The surface this binder covers is a helix of the target that exposes both hydrophobic and polar side chains, bordered by tryptophan-bearing loops and part of a strand. The target is a START domain-containing protein from Chlorobiaceae, and the binder is a helical miniprotein of 68 residues.

Target sequence: MSLLEKINSSTCTLRFKNDWLKIFTCPVPSSDFLSFVGVATIDAPQHAVLSLLYDIESATEWVWKTREMRVLQELADDNEGRVVYQVVSAPWPVSDREIISRSTAYKDPETGEVFIKIESLPDFIPETSNCVRVRKLEGAWNILPLSENSCRVVFRLHIEPAGEIPSWLANIAVIDTPYHTLNNMRDMVKREKYKNPVGAPLKESTEGIIRNYNDFITE

Starting binder: MSEEEKLKRAIIIFVRFFKKKLKKAKEKGNEEEYEFYMNLMFDSAKEAAEKYGEEVLDLIIEEFKEMR

Structure prediction before any mutation:
């Protein structure tokens, strides 16, 4: 079972809320590190959000503390799989982290909800000498159209940062990351570059759809 | 490195991080971001106190004063 399936439990704690964004942290069994769930209303069409997420190299402009982001490999003919290399800056004296992950995307034909699954591939390329390699990362984006010009975006991530970072310090980043990334998404998604739909149709599936968003409302 | 020394390093990292973030939010006049970091600092310090005991709060306060 994916750890992300367990995030829908009532064990999540609300950490931040405003008119358009909620951030929860959720315990993960067998990990000292919390996962996050960011739930946002984005005033843009779903295809603009999808176009932004597809633009991997733009992530250095809007994904919090990301200083490198590039596609290592395009996967599979009918599956929009990608292997992505990312470097996340850490505050001194903590070493920067490097992450290799695979993303795959699915669309529910009934609701139009898109699920993007993210899983670490820590052995895909050799480790570099200047970063700490993250070995355990699991995440997801869910993008549900609410109207022609509005969608609900859910961003979930669990990461074990590797090295000797105490969990109480690492958990600061668990809240800091979705706060800034989702704030930045609101601005990025308005750019002219993202107004047109991108790419081939996504594989149709109900994998990863969120059945009950109200589970993220416990305060 | 001893567990006490590891904790002191962690406190230095903690204080440096929050002083920087609170200062930047204040300089930008971003009241929401300032409150975000204040609440995050409070929650994180509480978590540290649960793990190490309430004495860690005194160490955090002392480090804030020394970093002026």
């Amino acid at each position: 079972m994916s750890l992300l399936e367990k995030i829908n439990s009532s064990t999540c704690t609300l950490r931040f809320k405003n008119d358009w964004l909620k951030i929860f942290t959720c315990p993960v069994p067998s990990s000292d590190f919390l996962s996050f769930v960011g739930v946002a209303t984005i005033d843009a069409p779903q295809h603009a959000v999808l176009s932004l997420l597809y633009d991997i190299e733009s992530a250095t402009e809007w994904v919090w503390k990301t200083r490198e982001m590039r596609v290592l490999q395009e996967l599979a003919d009918d599956n929009e799989g990608r292997v992505v290399y990312q470097v996340v800056s850490a505050p001194w004296p903590v070493s920067d982290r490097e992450i290799i992950s695979r993303s795959t995307a699915y669309k529910d034909p009934e609701t139009g909800e898109v699920f993007i699954k993210i899983e670490s591939l820590p052995d895909f390329i050799p480790e570099t000498s200047n970063c700490v390699r993250v070995r355990k990362l699991e995440g997801a984006w869910n993008i549900l159209p609410l109207s022609e010009n509005s969608c609900r975006v859910v961003f979930r991530l669990h990461i074990e940062p590797a090295g000797e970072i105490p969990s109480w310090l690492a958990n600061i980043a668990v809240i800091d990351t979705p706060y800034h990334t989702l704030n930045n998404m609101r601005d990025m998604v308005k750019r002219e570059k993202y107004k047109n739909p991108v790419g081939a149709p996504l594989k149709e599936s109900t994998e990863g759809i969120i059945r009950n968003y109200n589970d993220f409302i416990t305060e | 490195m001893s567990e006490e020394e590891k904790l002191k390093r962690a406190i230095i990292i903690f204080v440096r991080f929050f002083k920087k973030k609170l200062k930047k939010a204040k300089e930008k006049g971003n009241e929401e971001e300032y409150e975000f970091y204040m609440n995050l600092m409070f929650d994180s310090a509480k978590e540290a106190a649960e793990k190490y005991g309430e004495e860690v709060l005194d160490l955090i306060i002392e480090e804030f004063k020394e970093m002026r």

All structures and binding effects here are computed predictions, and experiments might show something different. Each candidate makes substitutions in the parent, the best binder up to that point, and is compared with it.

## Candidate 1

Q: Binder Glu47 rests on target Trp168 and hydrogen-bonds to Asn171, while binder Lys51 only grazes target Ser167. What do Glu47Asp and Lys51Tyr, both in the second helix, do?

A: Predicted binding is stronger, and this becomes the parent. Asp47 keeps the Trp168 contact but loses the hydrogen bond. Tyr51 lies against target Pro166 and Trp168, and binder Tyr52 gains a hydrogen bond to Trp168. Covering these rings plausibly helps, though neither substitution is tested alone.

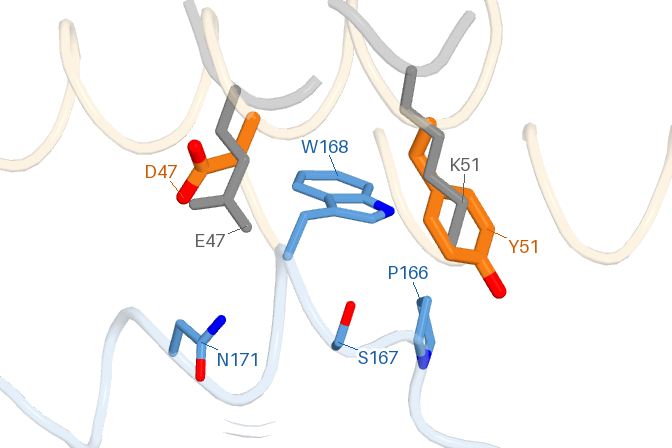
Glu47Asp and Lys51Tyr near target Pro166, Ser167, Trp168 and Asn171, with old side chains gray, new ones orange and target residues blue. The close-ups each come from a single predicted structure, whose polar contacts are dashed; some don't hold up in repeat predictions, and the text doesn't count them.

## Candidate 2

Q: Binder Asp43 forms a salt bridge with target Arg15, and binder Tyr51 covers target Pro166 and Trp168. How do Asp43Asn and Tyr51Phe fare?

A: The candidate ranks lower. Asn43 has no lasting target contact, and Phe51 keeps Trp168 but not Pro166. Losing either the charge pair or the proline contact could be responsible.

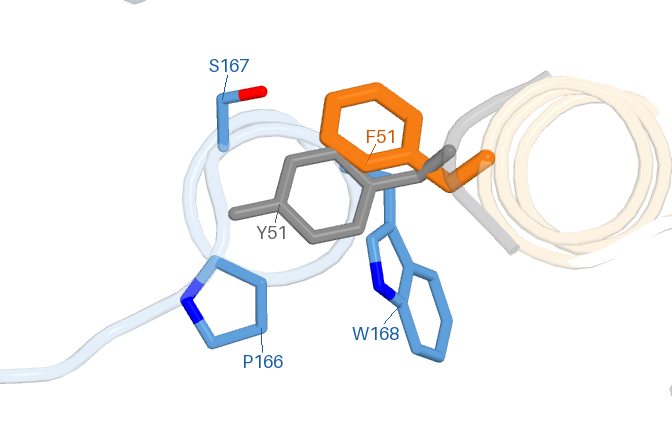
Tyr51Phe beside target Pro166, Ser167 and Trp168.

## Candidate 3

Q: Binder Glu33 brushes target Tyr179 and His180, while binder Tyr37 leans on target Asp176 and hydrogen-bonds to it and His180. What follows from Glu33Asp with Tyr37Arg?

A: Predicted binding is much weaker. Yet Asp33 hydrogen-bonds to Tyr179, and Arg37 forms a salt bridge with Asp176 while still bonding to His180. Binder Leu40 loses target Ile172, so the new polar contacts may be poor compensation for lost packing.

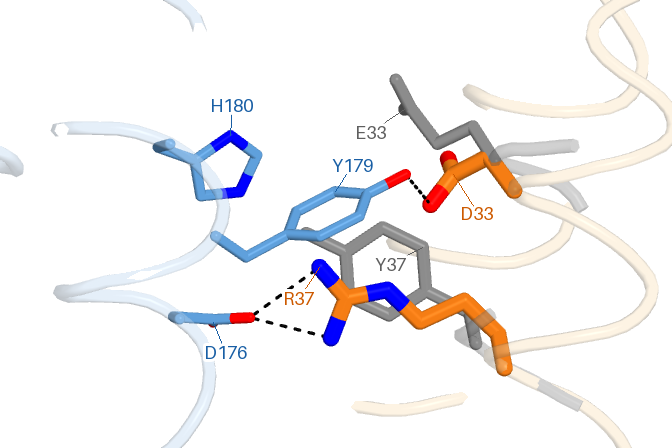
Tyr37Arg and Glu33Asp with target Asp176, Tyr179 and His180.

## Candidate 4

Q: Binder Tyr37 bonds to target Asp176 and His180, and binder Leu40 sits on target Ile172 and Ile175. What about Tyr37Asn with Leu40Tyr?

A: The pair comes out far behind in the prediction. Asn37 loses steady contact, while Tyr40 keeps the isoleucines and hydrogen-bonds to the target helix's backbone. Asparagine is probably too short to replace Tyr37, and the larger ring at 40 may also carry a cost.

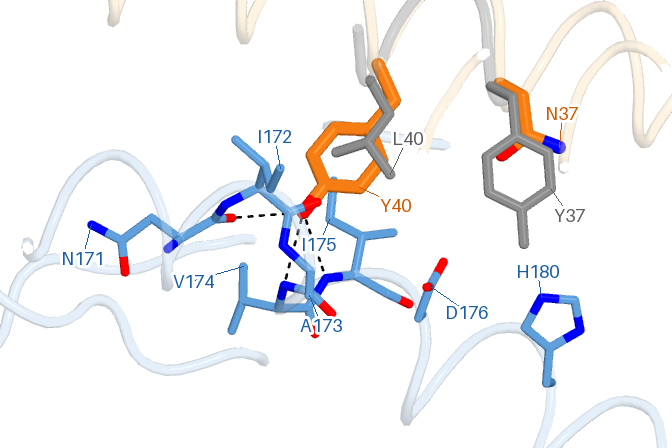
Leu40Tyr and Tyr37Asn along target Asn171 to Asp176 and His180.

## Candidate 5

Q: Phe14, in the binder's first helix, touches target Trp168 and Ile172, whereas Phe64, in its third, has no stable target contact. How do Phe14Met and Phe64Met compare?

A: They rank far lower. Met14 touches the same residues, Met64 stays off the target, and binder Arg9 loses target Pro93. A flexible chain may fit less snugly than a ring, at the interface or within the binder.

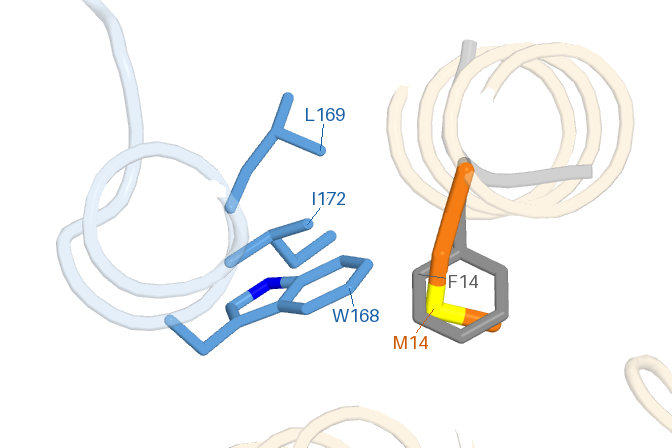
Phe14Met near target Trp168, Leu169 and Ile172.

## Candidate 6

Q: Binder Phe14 and Tyr51 both meet target Trp168. What happens when Phe14Met is paired with Tyr51Ala?

A: Predicted binding is greatly reduced. Met14 keeps its neighbors, Ala51 falls short of the target, and binder Arg9 again leaves target Pro93. Suspicion falls on the recurring Phe14Met, but removing the ring at 51 could matter as much.

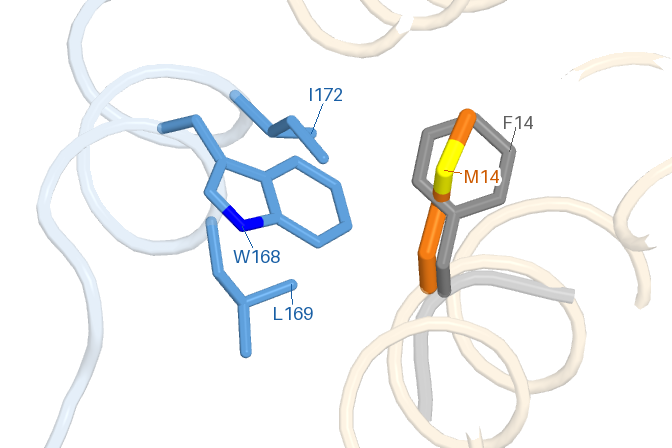
Phe14Met with target Trp168, Leu169 and Ile172.

## Candidate 7

Q: Binder Glu32 touches target Phe16 and hydrogen-bonds to Asn18, and binder Leu40 covers target Ile172 and Ile175. What do Glu32Gln and Leu40Lys bring?

A: They are predicted to be very harmful. The binder can no longer be placed reliably on the target. A likely cause is the lysine's charge, which is costly to bury against isoleucines.

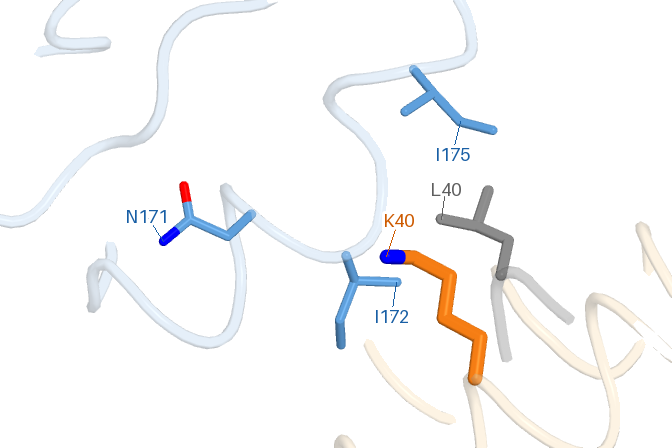
Leu40Lys beside target Asn171, Ile172 and Ile175.

## Candidate 8

Q: Binder Asp43 pairs with target Arg15, and binder Ala48 lies against target Trp168. What is the effect of Asp43Trp with Ala48Val?

A: Predicted binding is weaker. Trp43 hardly meets Arg15, and the salt bridge is gone. Val48 still touches Trp168, but binder Tyr52 loses its hydrogen bond there and binder Phe14 loses target Ile172. The missing charge or a shift in packing could explain it.

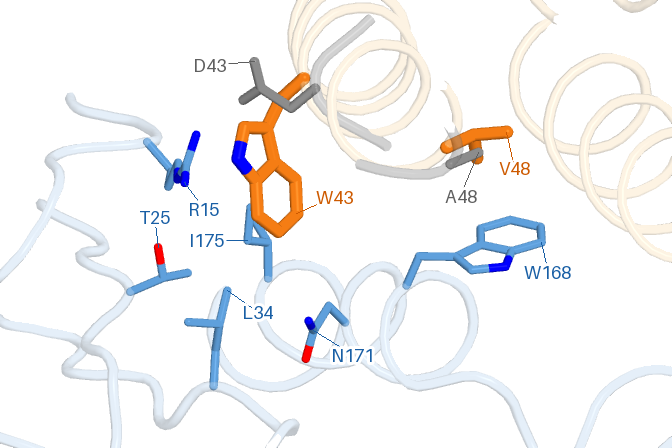
Asp43Trp and Ala48Val among target residues including Arg15, Trp168 and Asn171.

## Candidate 9

Q: Binder Ala48 offers target Trp168 just a methyl group. What does Ala48Met do alone?

A: It ranks far lower. Met48 finds no steady partner, binder Phe14 leaves Trp168, and binder Arg9 and Ile13 leave target Pro93. In this parent, the longer side chain seems to change how the binder sits.

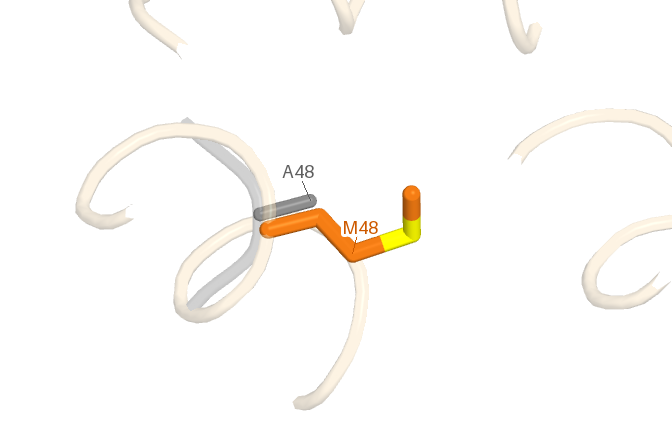
Ala48Met, with the old binder overlaid on the new pose and no target residue near enough to draw.

## Candidate 10

Q: Binder Phe36 nestles among target Phe16, Ile175 and Tyr179. How does Phe36Trp fare?

A: Predicted binding is sharply reduced. Trp36 touches target Arg15 and Ile175 but not Phe16 or Tyr179, and binder Glu32 loses its Phe16 contact and its hydrogen bond to target Asn18. The indole is probably too large for this spot between strand and helix.

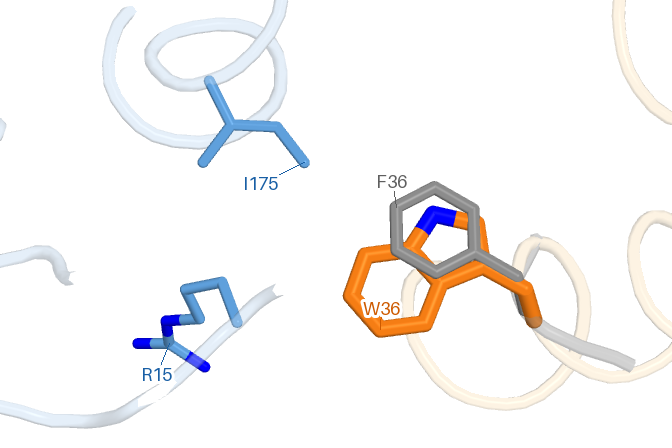
Phe36Trp with target Arg15 and Ile175, the old binder overlaid on the new pose.

## Candidate 11

Q: Binder Glu32 meets target Phe16 and Asn18. What does Glu32Gln do by itself?

A: It comes out behind in the prediction. Gln32 keeps the Phe16 contact and the Asn18 hydrogen bond, so the contacts offer little explanation. The drop is smaller than in candidate 7, which implicates Leu40Lys in that larger loss.

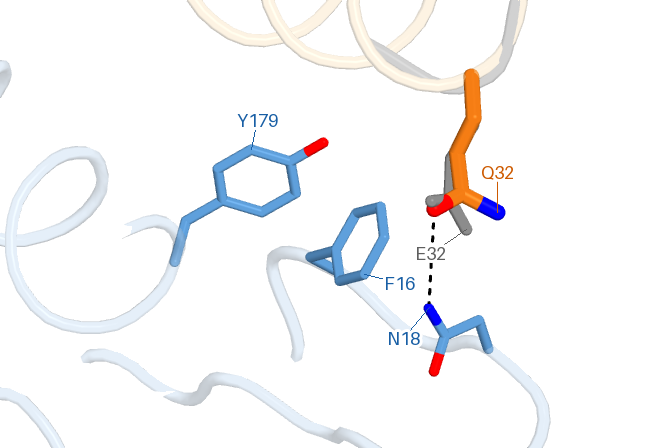
Glu32Gln near target Phe16, Asn18 and Tyr179.

## Candidate 12

Q: Binder Tyr52 rests on target Trp168 and hydrogen-bonds to it. What comes of Tyr52Asp?

A: It is predicted to be harmless, ranking about level, and the parent stays. Asp52 keeps the hydrogen bond without the packing, suggesting that this ring is dispensable.

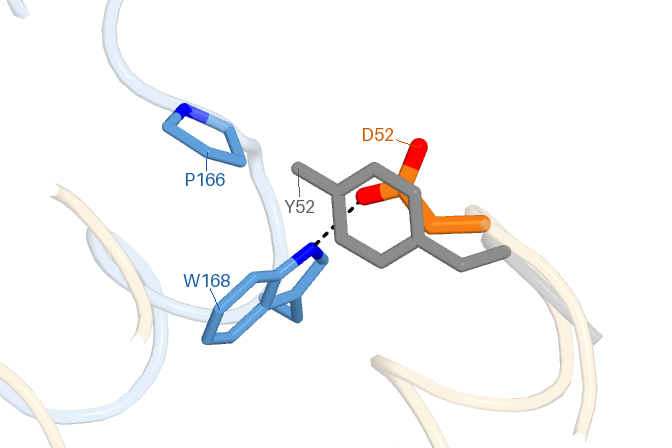
Tyr52Asp beside target Pro166 and Trp168.

## Candidate 13

Q: Binder Phe17 and Ser44 reach target Ile172 from different helices. What do Phe17Tyr and Ser44Thr do together?

A: Predicted binding is improved, making this the new parent. Both keep Ile172, although binder Phe14 loses it. Tyr17 also touches target Pro91 and hydrogen-bonds to Asp176, while Thr44 reaches target Trp168. The added hydroxyl, the added methyl or both may supply the gain.

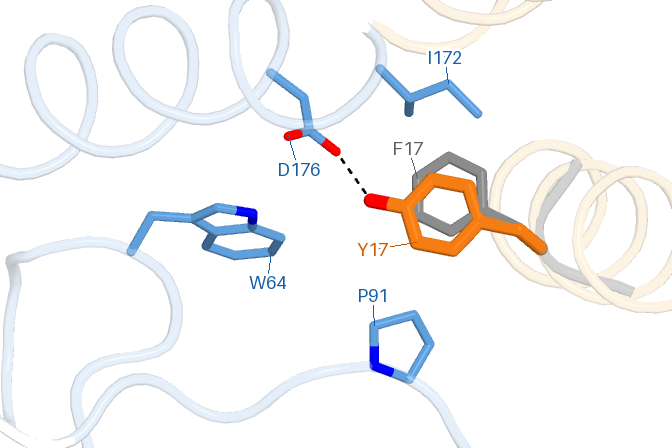
Phe17Tyr among target Trp64, Pro91, Ile172 and Asp176.

## Candidate 14

Q: Lys21, in the binder's first helix, lies close to target Lys65. What does Lys21Met change?

A: It is predicted to be helpful and is carried forward. Met21 settles against target Trp64. Methionine has a similar reach without the charge, so it likely relieves repulsion while adding hydrophobic contact.

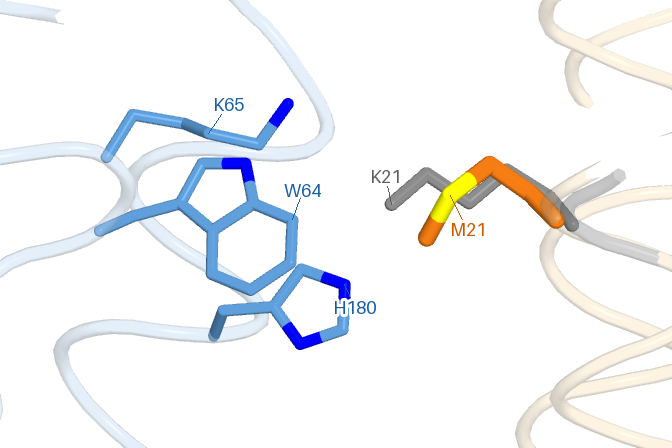
Lys21Met near target Trp64, Lys65 and His180.

## Candidate 15

Q: Binder Tyr17 touches target Pro91 and Ile172 and bonds to Asp176, while binder Ala48 meets target Trp168. How do Tyr17Phe and Ala48Met fare?

A: Predicted binding is essentially unchanged, and the parent is kept. Phe17 lacks the hydrogen bond and binder Met21 leaves target Trp64, but Met48 touches Trp168, and binder Ile12 and Ile13 gain target Trp92. Gains may offset losses. The contrast with candidate 9 suggests that room at 48 depends on the surrounding residues.

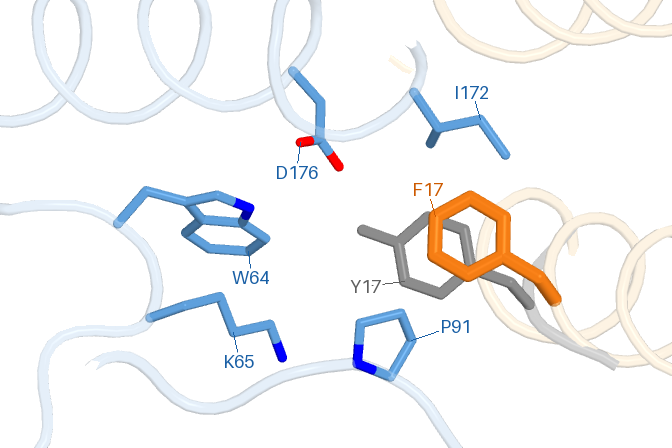
Tyr17Phe with target Trp64, Lys65, Pro91, Ile172 and Asp176.

## Candidate 16

Q: Binder Glu33 now rests on target Tyr179, and binder Leu40 on target Ile172 and Ile175. What results from Glu33Lys with Leu40Lys?

A: The candidate ranks far lower, and no dependable bound arrangement emerges. As in candidate 7, a charge on the hydrophobic patch is the likely cause, though Glu33Lys may contribute.

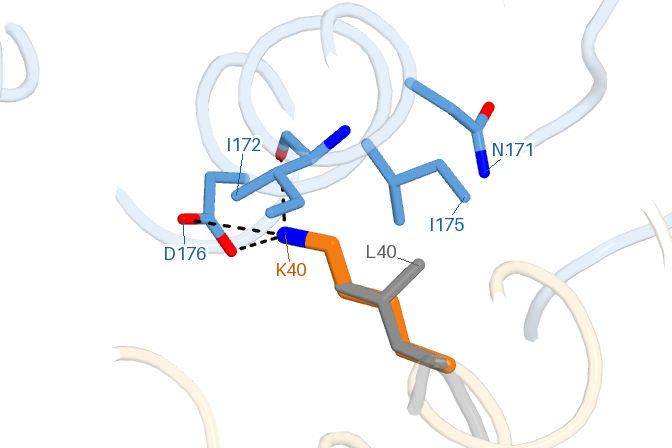
Leu40Lys near target Asn171, Ile172, Ile175 and Asp176.

## What the predictions favor

The best design is candidate 14, which carries Phe17Tyr, Lys21Met, Ser44Thr, Glu47Asp and Lys51Tyr. It ranks far above the start, and its interface is modelled with confidence.

Final binder: MSEEEKLKRAIIIFVRYFKKMLKKAKEKGNEEEYEFYMNLMFDTAKDAAEYYGEEVLDLIIEEFKEMR

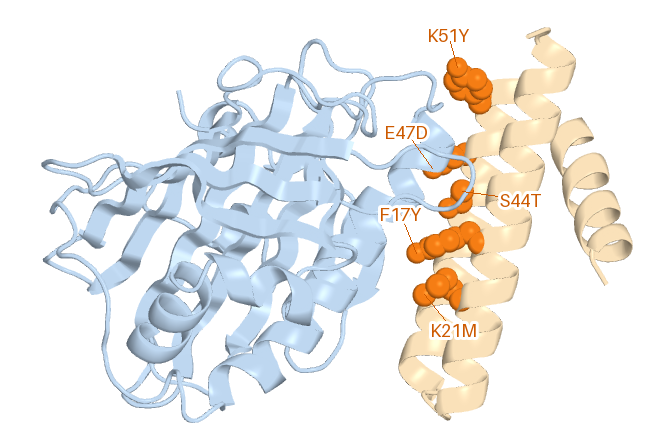
The final complex, with the target pale blue, the binder pale orange and side chains that differ from the start as orange spheres.

The predictions favor a largely hydrophobic cover over target Trp168, Ile172 and Ile175. The binder supplies it with rings at 14, 18 and 51, leucine at 40 and small side chains at 44 and 48. At 36, phenylalanine is preferred to tryptophan for spanning the target's strand and helix. Along the target's loops, binder Ile13 and Arg16 meet Pro93 and Trp92, and methionine is preferred to lysine at binder position 21.

Around this core, the favored designs have matched polar groups: binder Tyr17 and Tyr37 for target Asp176, binder Asp43 for target Arg15, and binder Glu32 for target Asn18. Several of these preferences rest on paired substitutions and remain tentative. Binder position 52 tolerates the loss of its ring.

The predictions argue against lysine at 40, a positive charge beside target Lys65 and extra bulk at 36. They also suggest caution in enlarging Ala48 or replacing Phe14, Tyr37 or Asp43, even when the replacement keeps old contacts or makes new ones.